Designing a nanobody against MreB

A leucine near the target's N terminus lies where the nanobody's framework and CDR3 meet, touching both. The target is the rod shape-determining protein MreB from Photobacterium, possibly a single domain of it, and the site is mostly loops, mixing hydrophobic and basic residues.

Target sequence: MNRLRQYRRVIYIQVAQDQVTVTDARTGKSVTENSEMPFSSRRLAVGHFYRAADTLKRAYLQLYPRSFSLLEPIIVIHQRYLCEEGLSLVEERVLLELSGLIKSRYRYIWQGEPLSPAQLLAGEYQS

Starting nanobody: QVQLVETGGGLVQAGGSLRLSCAASGRGSSSYIMAWFRQAPGTEREFVALISKDGKTLYADSVKGRFVISRDNDKNMAYLQMNSLKSEDTAIYYCGALRSSYDDDDDDGDLPPYWGQGTQVTVSS

Predicted structure:
């Protein structure tokens, strides 16, 4: 296990239909925000990037109203809507852009079953 | 490129104190987060403490309340005051420098890109 990794926040972002959930893996605290205007479409979980970005920022700021952290976090982003057949490269790019709105040391895209806080802290998003 | 030199290691009795120093030099070295790590035989290098340029600190749980990290930005020095030493503190102590802000990919960003040669601390019972 890496020497500083265990001291970084691990932030889990779930993108569902018109909805973003942000979870702090170390505290287990979670905030869910619904989009004010739809960001999903029939074909894309994130069809309107800036609407999804606004939704993510609102959830994040509720979880972390004080923005400073000595070590930059690890972000794990997980698309939960329109993902049965996996993600296209375009979808992956959009998730990376969304996660980039939060300053971070490492960013991962997760696909599969939702990760629990314990699984996140164990690094199970690495694969 | 940053160079780091640790001094102050030695033999000390359990319950005693020791102060380590780290001199940093090279371009941009004053803007780095300074950190101490240690490695006992047969283990991986373990985080001990770090301090940002503006003085914010983070400690490993095993040393909280016993060790104090500090820095002198004008002299480009970092210090580790180790109190109430225990035999399990026996290790080679390394000073490292981390970038104060993240940039692109350099790779193993949980490890400082720059390290000193280390200084041995031995705590006898």
């Amino acid at each position: 296990m890496n020497r500083l990794r265990q001291y970084r926040r691990v932030i889990y972002i779930q993108v569902a239909q018109d909805q973003v959930t942000v979870t702090d893996a170390r505290t287990g605290k979670s905030v869910t925000e619904n989009s004010e205007m739809p960001f999903s479409s029939r074909r894309l979980a994130v069809g309107h990037f800036y609407r999804a970005a606004d939704t993510l920022k609102r959830a994040y700021l509720q979880l972390y109203p004080r923005s400073f952290s000595l070590l930059e976090p690890i972000i794990v982003i997980h698309q939960r809507y329109l993902c049965e057949e996996g993600l296209s490269l375009v979808e992956e790019r959009v998730l990376l852009e969304l996660s980039g709105l939060i300053k971070s040391r490492y960013r991962y895209i997760w696909q599969g079953e939702p990760l629990s806080p314990a699984q996140l802290l164990a690094g199970e998003y690495q694969s | 490129q940053v160079q780091l030199v640790e001094t102050g290691g030695g033999l000390v009795q359990a319950g005693g104190s020791l102060r380590l120093s780290c001199a940093a030099s090279g371009r941009g070295s004053s803007s780095y987060i300074m950190a101490w790590f240690r490695q006992a035989p047969g283990t991986e290098r373990e985080f001990v403490a770090l301090i940002s340029k503006d003085g914010k600190t983070l400690y490993a749980d095993s040393v909280k309340g016993r060790f104090v990290i500090s820095r002198d930005n004008d002299k480009n020095m970092a210090y580790l005051q180790m109190n109430s030493l225990k035999s399990e503190d026996t290790a080679i102590y390394y000073c490292g420098a981390l970038r104060s802000s993240y940039d692109d990919d350099d790779d193993d960003g949980d490890l400082p890109p720059y390290w000193g040669q280390g200084t041995q601390v031995t705590v006898s019972s």

All structures and changes in binding here are predicted, not measured. Numbering runs sequentially along each chain and follows no antibody scheme.

Initially, binder F37, F47 and L98 surround target L4, while CDR2 covers target Y7, F68, L70 and L71. In CDR3, binder D110 pairs with target R5 and R8. Each mutant is made from the baseline, the best binder so far.

1. Problem: In CDR3, Y102 grazes target E72, S104 and R105, and the G109 backbone hydrogen-bonds to target Y106. Does Y102S/G109P make a better or a worse predicted binder? Solution: Neither; it stays comparable, and the baseline stands. S102 rests on target R105 and gains a backbone hydrogen bond to target E72. P109 lies against target Y106, its backbone bonding to target R8. Binder D110 leaves target L4, so gains and losses may cancel.

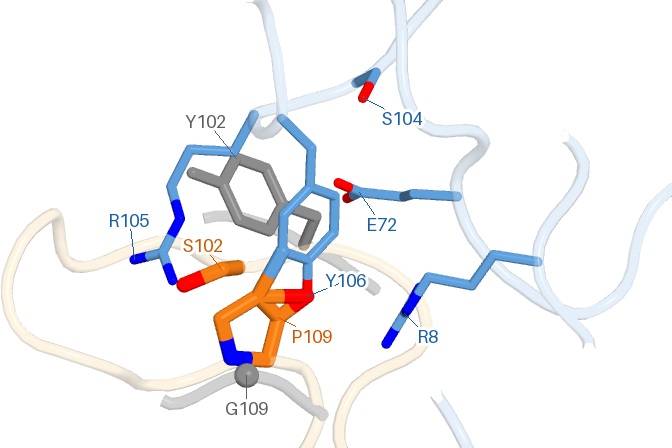
Y102S/G109P near target R8, E72, R105 and Y106, with old side chains gray, new ones orange and target residues blue. Only one of the repeated predictions is pictured each time, with dashes for its possible hydrogen bonds; the text follows the consensus of the predictions, so the two can differ.

2. Problem: In CDR2, L50 sits against target L70, which T57 only brushes. True or false: L50I/T57F strengthens predicted binding. Solution: False; it is essentially unchanged. I50 keeps the contact and framework E44 meets target M1, but F57 still hardly reaches target L70, suggesting that its ring buries little surface.

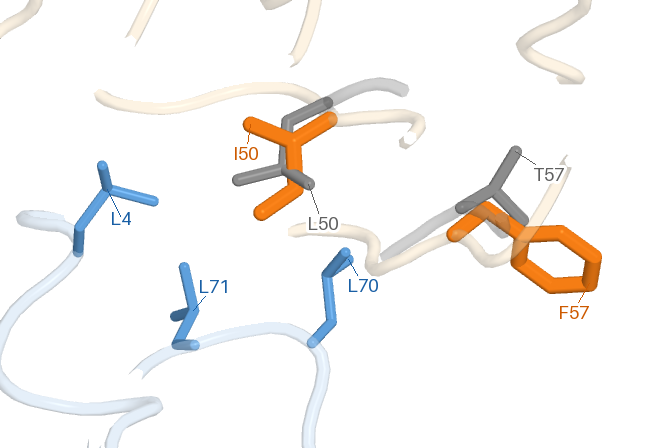
L50I/T57F with target L4, L70 and L71.

3. Problem: Binder S101 skims target E72 and K103, Y102 skims target E72, S104 and R105, and G109 bonds to target Y106. Which is predicted to bind more tightly, S101G/Y102I/G109S or the baseline? Solution: Neither; they look equivalent. G101 and I102 remain peripheral, and the S109 backbone bonds to target R105, perhaps an even exchange.

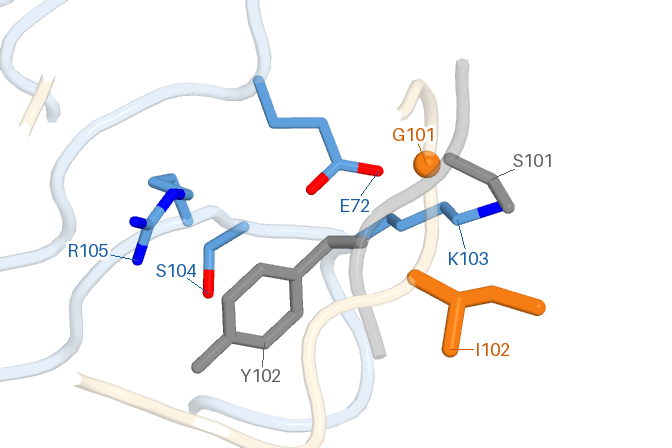
S101G/Y102I beside target E72, K103, S104 and R105.

4. Problem: CDR2 residue S52 just reaches target L70, while G109 bonds to target Y106. Would you expect S52L/G109E to improve or worsen the binder? Solution: It is predicted to be worse. No reliable pose emerges, so contacts cannot explain the loss or assign it to either edit.

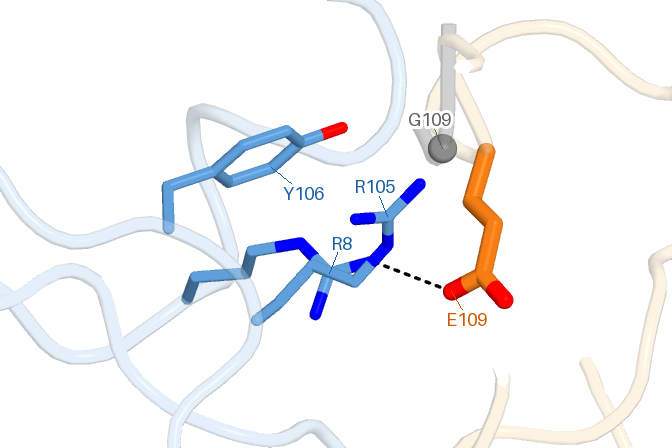
G109E with target R8, R105 and Y106.

5. Problem: Binder L50 contacts target L70, and Y102 lies at the edge of target E72, S104 and R105. True or false: L50I/Y102D tightens modelled binding. Solution: False; it stays about level. I50 reaches target L4, L70 and L71, while D102 has no lasting partner. The light contacts of Y102 appear dispensable.

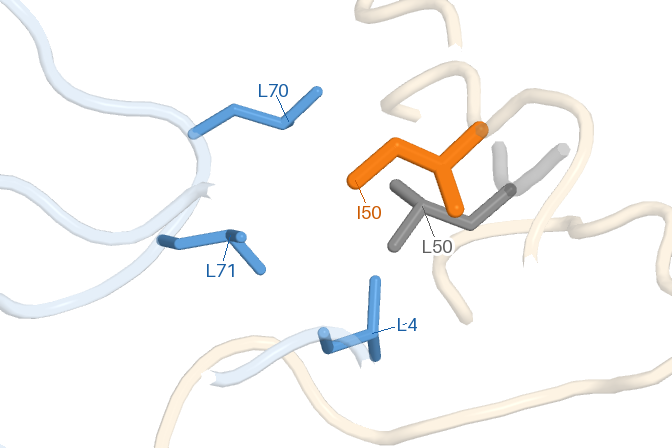
L50I alongside target L4, L70 and L71.

6. Problem: In CDR2, K56 lies across target F68 and L70, and T57 brushes the latter. Does K56R/T57S or the baseline have the stronger predicted binding? Solution: They look alike. R56 retains only target F68, S57 stays marginal, and binder E44 picks up target M1. Both edits preserve side-chain character, which may explain the tie.

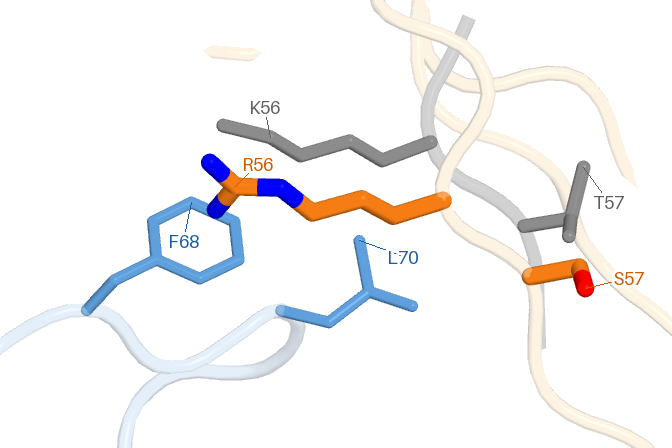
K56R/T57S near target F68 and L70.

7. Problem: Binder L50 touches target L70. D110 nestles among target N2, L4, R5 and Y106, with hydrogen bonds to target R5 and Y106 and salt bridges to target R5 and R8. Is L50Y/D110W a better or a worse binder in the prediction? Solution: A worse one, with no dependable pose. Lost charge pairing, crowding by the larger rings, or both could be responsible.

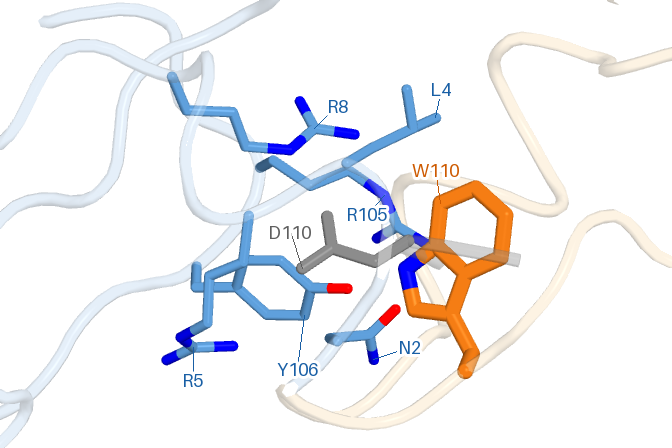
D110W laid onto the baseline pose, near target L4, R5, R8 and Y106.

8. Problem: In CDR3, Y102 lightly meets target E72, S104 and R105, and L111 grazes target N2 and R3. True or false: Y102T/L111D raises predicted affinity. Solution: False; it hardly moves. T102 stays peripheral, while D111 forms a salt bridge with target R3 and hydrogen-bonds to its backbone. The pairing may only repay the cost of displacing water from the charges.

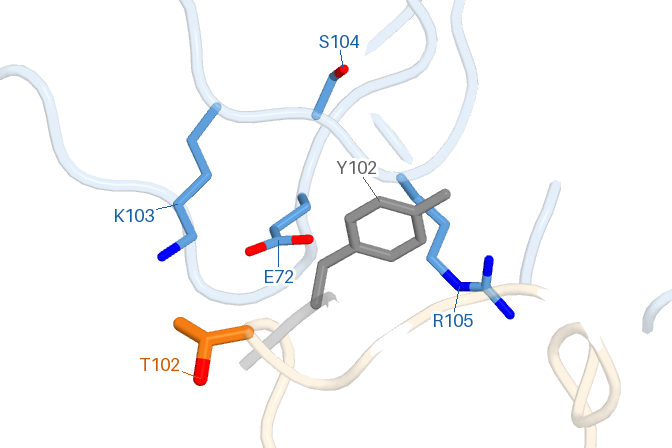
Y102T with target E72, K103, S104 and R105.

9. Problem: Binder L98 presses on target L4, whereas S52 only skims target L70, and Y102 target E72, S104 and R105. Which should bind more tightly by prediction, S52R/L98V/Y102F or the baseline? Solution: The baseline. The mutant cannot be placed confidently. Shortening L98 may loosen the hold on target L4, or position 52 may lack room, as mutant 4 also allows.

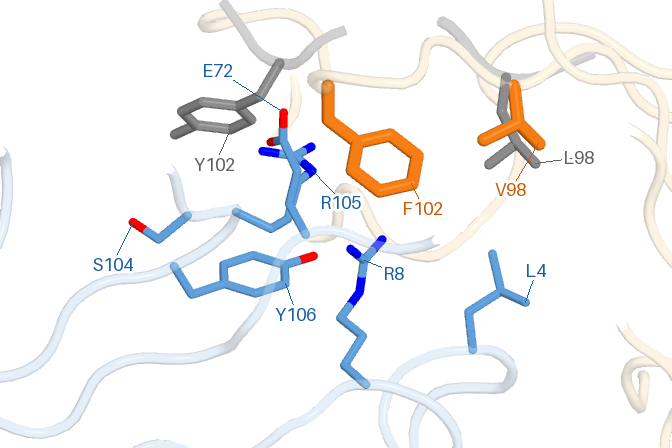
L98V/Y102F overlaid on the baseline pose, with target L4, R8, E72 and R105.

10. Problem: In CDR3, Y102 grazes target E72, S104 and R105, and D107 has no steady partner. Does Y102S/D107Y make the predicted binder better or worse? Solution: Better, and it becomes the baseline. S102 hydrogen-bonds to target E72 through backbone and side chain, and both new residues lie against target R105, although binder D110 leaves target L4. Aromatic rings suit arginine's flat charged group, so Y107 may help, but neither edit is tested alone.

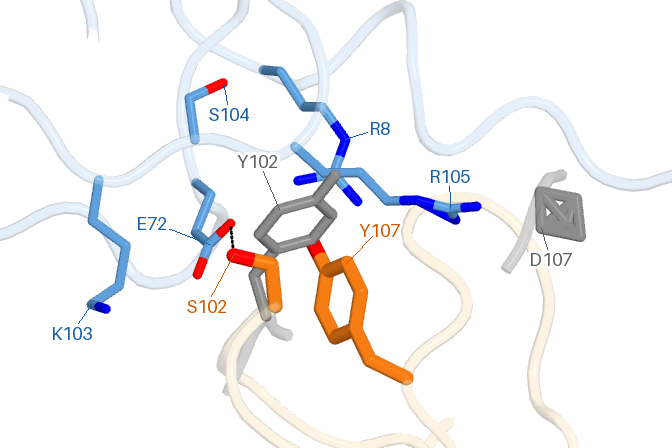
Y102S/D107Y near target R8, E72, K103 and R105.

11. Problem: Binder K56 now rests on target F68, the G109 backbone bonds to target R8, and L111 brushes target N2. True or false: K56E/G109P/L111G strengthens computed binding. Solution: True, by a large margin, and all three edits carry forward. E56 keeps target F68, while P109 and G111 make no steady contact. The pose shifts: binder L50 and S100 reach target L71, and the S100 backbone bonds to target R8. Binder S102 loses its bonds to target E72, and binder D103 its salt bridge to target K103. A more negative binder may suit this basic site, and proline and glycine may reshape CDR3.

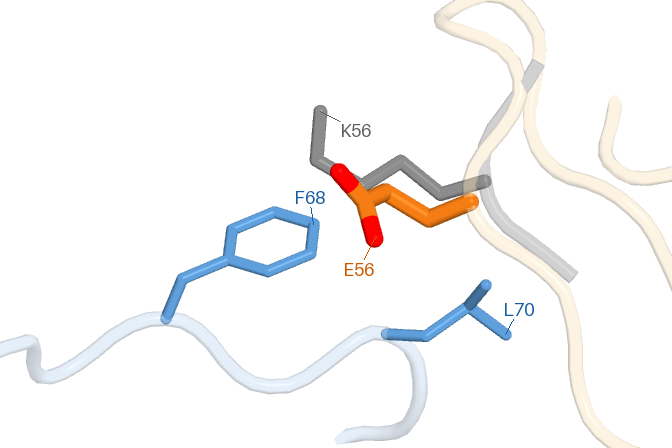
K56E beside target F68 and L70.

12. Problem: Binder L50 covers target L70 and L71, while S101 contacts target E72 and R105 and bonds through its backbone to target Y106. Which has the tighter predicted binding, L50Y/S101N or the baseline? Solution: The baseline, by far. The mutant has no trustworthy pose. Both mutants carrying L50Y lose, hinting at crowding, though each includes another edit.

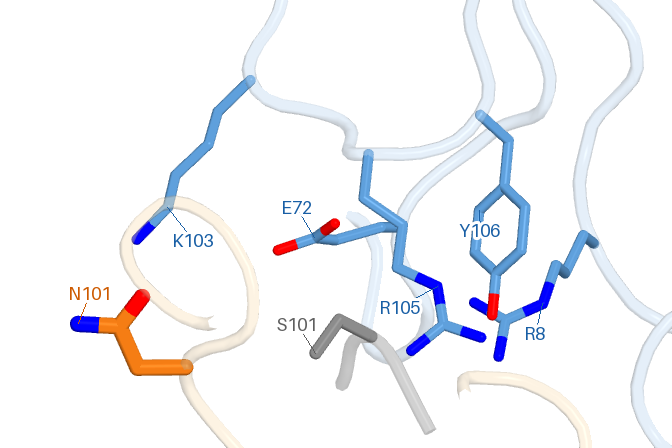
S101N placed on the baseline pose, near target R8, E72, R105 and Y106.

13. Problem: CDR1 residue I33 touches target L70. In CDR3, D103 forms a salt bridge with target R8 and touches and hydrogen-bonds to target Y106. D104 lies against target R3 and L4, bonding to the latter's backbone. Is I33Y/D103Y/D104K expected to bind better or worse? Solution: Far worse, and its pose is uncertain. Removing one acid and reversing another beside target arginines is a plausible cause, as is added bulk at position 33.

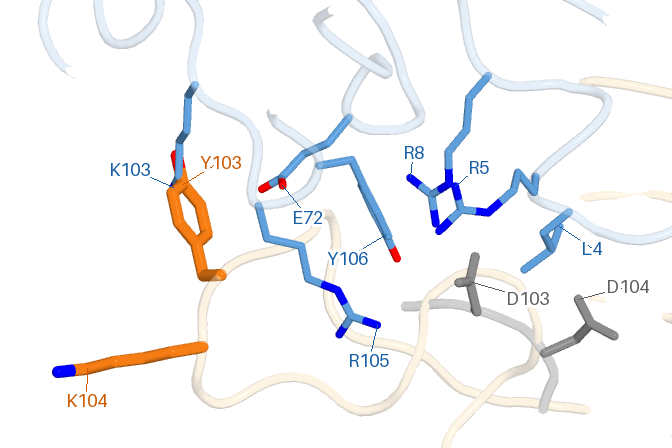
D103Y/D104K laid onto the baseline pose, with target L4, R5, R8 and Y106.

14. Problem: Binder T57 skims target L70, and CDR3 residue D106 forms a salt bridge with target R105. True or false: T57H/D106H improves predicted binding. Solution: False; it becomes much weaker. H57 remains marginal and H106 has no stable partner. The pose shifts, separating binder E44 from target R3 and binder S100 from target R8 and L71. The lost acid may have anchored the loop.

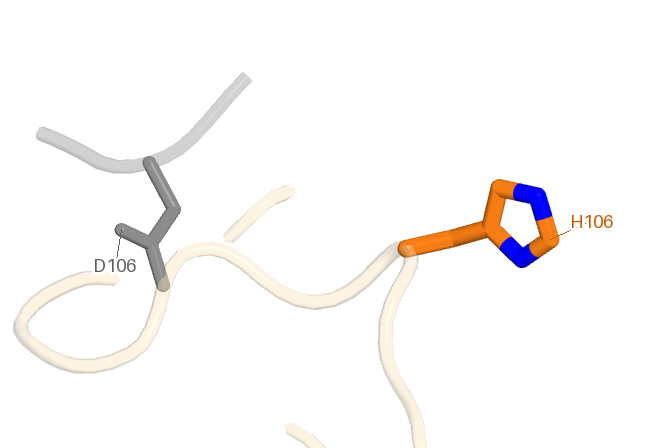
D106H, with the old binder laid onto the new pose and no target residue close enough to draw.

15. Problem: Binder S101 meets target E72, R105 and Y106, and D106 pairs with target R105. Which is modelled to bind more tightly, S101T/D106G or the baseline? Solution: The baseline, by a wide margin. T101 hydrogen-bonds to target R8 and L70 and touches target L71, while G106 holds nothing. Binder F37 gains target R3 and binder E56 gains target L70, but binder L50 and S100 lose target L71, and S100 its bond to target R8. As in mutant 14, losing D106 is a likely but unisolated cause.

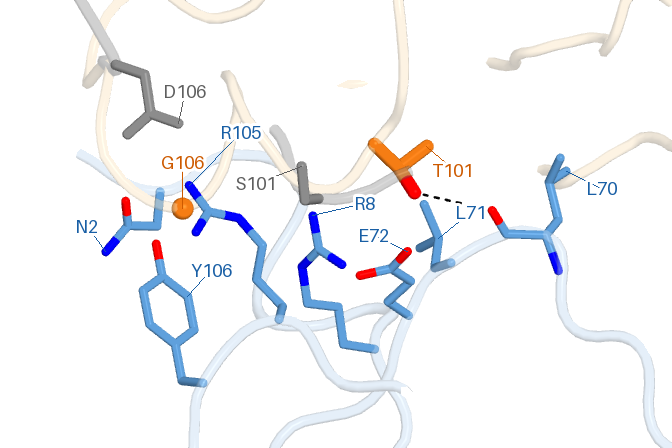
S101T/D106G with target R8, L70, L71, E72 and R105.

16. Problem: Neither M34 in CDR1 nor P113 in CDR3 steadily touches the target. Does M34L/P113A give a better or a worse predicted binder? Solution: A better one, which becomes the baseline. Neither new residue makes lasting contact, but the pose shifts. Binder F37, E56 and S102 gain contacts with target R3, L70 and E72 respectively, while binder E44, L50 and S100 lose theirs with target R3, L71 and R8. This exchange does not clearly explain the gain, which may come from altered loop shape.

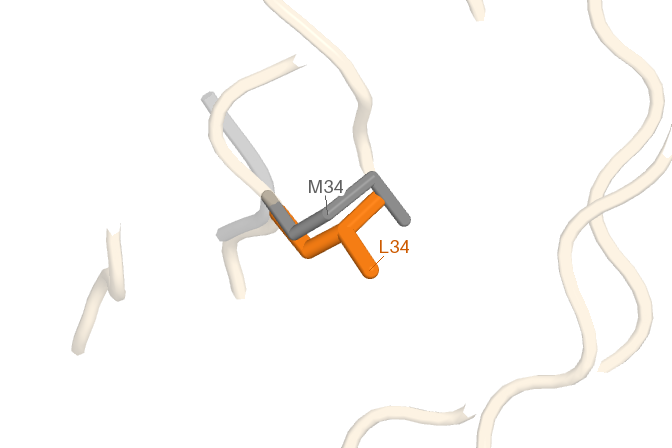
M34L, with no target residue near enough to draw.

17. Problem: Binder L50 rests on target L70, and CDR3 residue S100 grazes target L70 and E72. True or false: L50I/S100V strengthens predicted binding. Solution: False; it is far weaker. I50 keeps target L70, but V100 has no steady contact. Binder E56, Y107 and P109 lose their packing against target L70, Y106 and R105 respectively. Since mutants 2 and 5 tolerate L50I, the branched valine may be disturbing CDR3, although those tests use a different baseline.

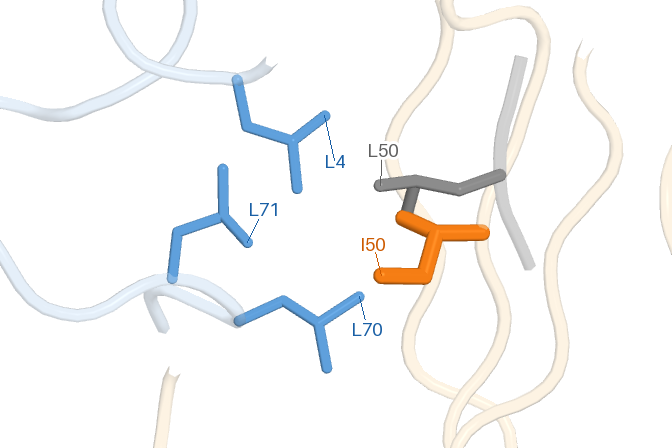
L50I near target L4, L70 and L71.

The best design overall is mutant 16, which carries M34L/K56E/Y102S/D107Y/G109P/L111G/P113A. Its interface is confidently modelled, and it is predicted to bind far better than the start.

Its sequence: QVQLVETGGGLVQAGGSLRLSCAASGRGSSSYILAWFRQAPGTEREFVALISKDGETLYADSVKGRFVISRDNDKNMAYLQMNSLKSEDTAIYYCGALRSSSDDDDYDPDGPAYWGQGTQVTVSS

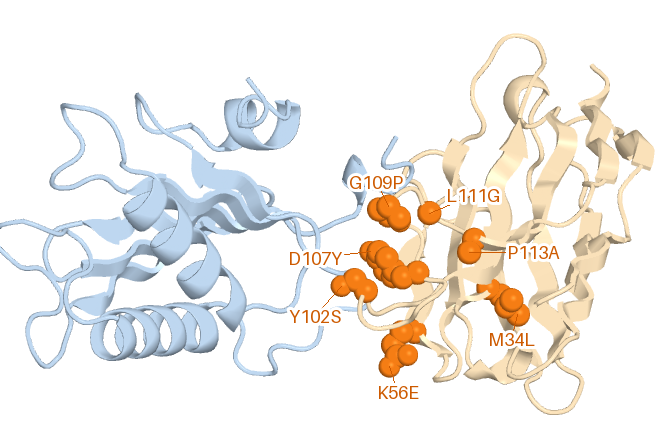
The whole final complex, with the target pale blue, the binder pale orange and side chains that differ from the start as orange spheres.

The predictions favor a hydrophobic face beside an acidic CDR3. Aromatic F37 and F47 of the binder cover target R3, L4 and Y7, helped by binder A60 and W115. Binder L50, E56 and L58 supply the nonpolar surface that meets target F68, L70 and L71. In CDR3, the favored design has a small hydroxyl at 102 for target E72, an acid at 103 for target K103, and tyrosine at 107 and proline at 109 against target R105 and Y106. Binder D110 holds the target's N terminus.

The predictions also favor keeping the binder's acids at 103, 104, 106 and 110, although the mutant that adds one at 111 gains nothing. They argue against bulky replacements at 33, 50 and 52, valine at 98 or 100, and larger residues at 101. Because every mutant combines edits, each of these preferences remains an inference.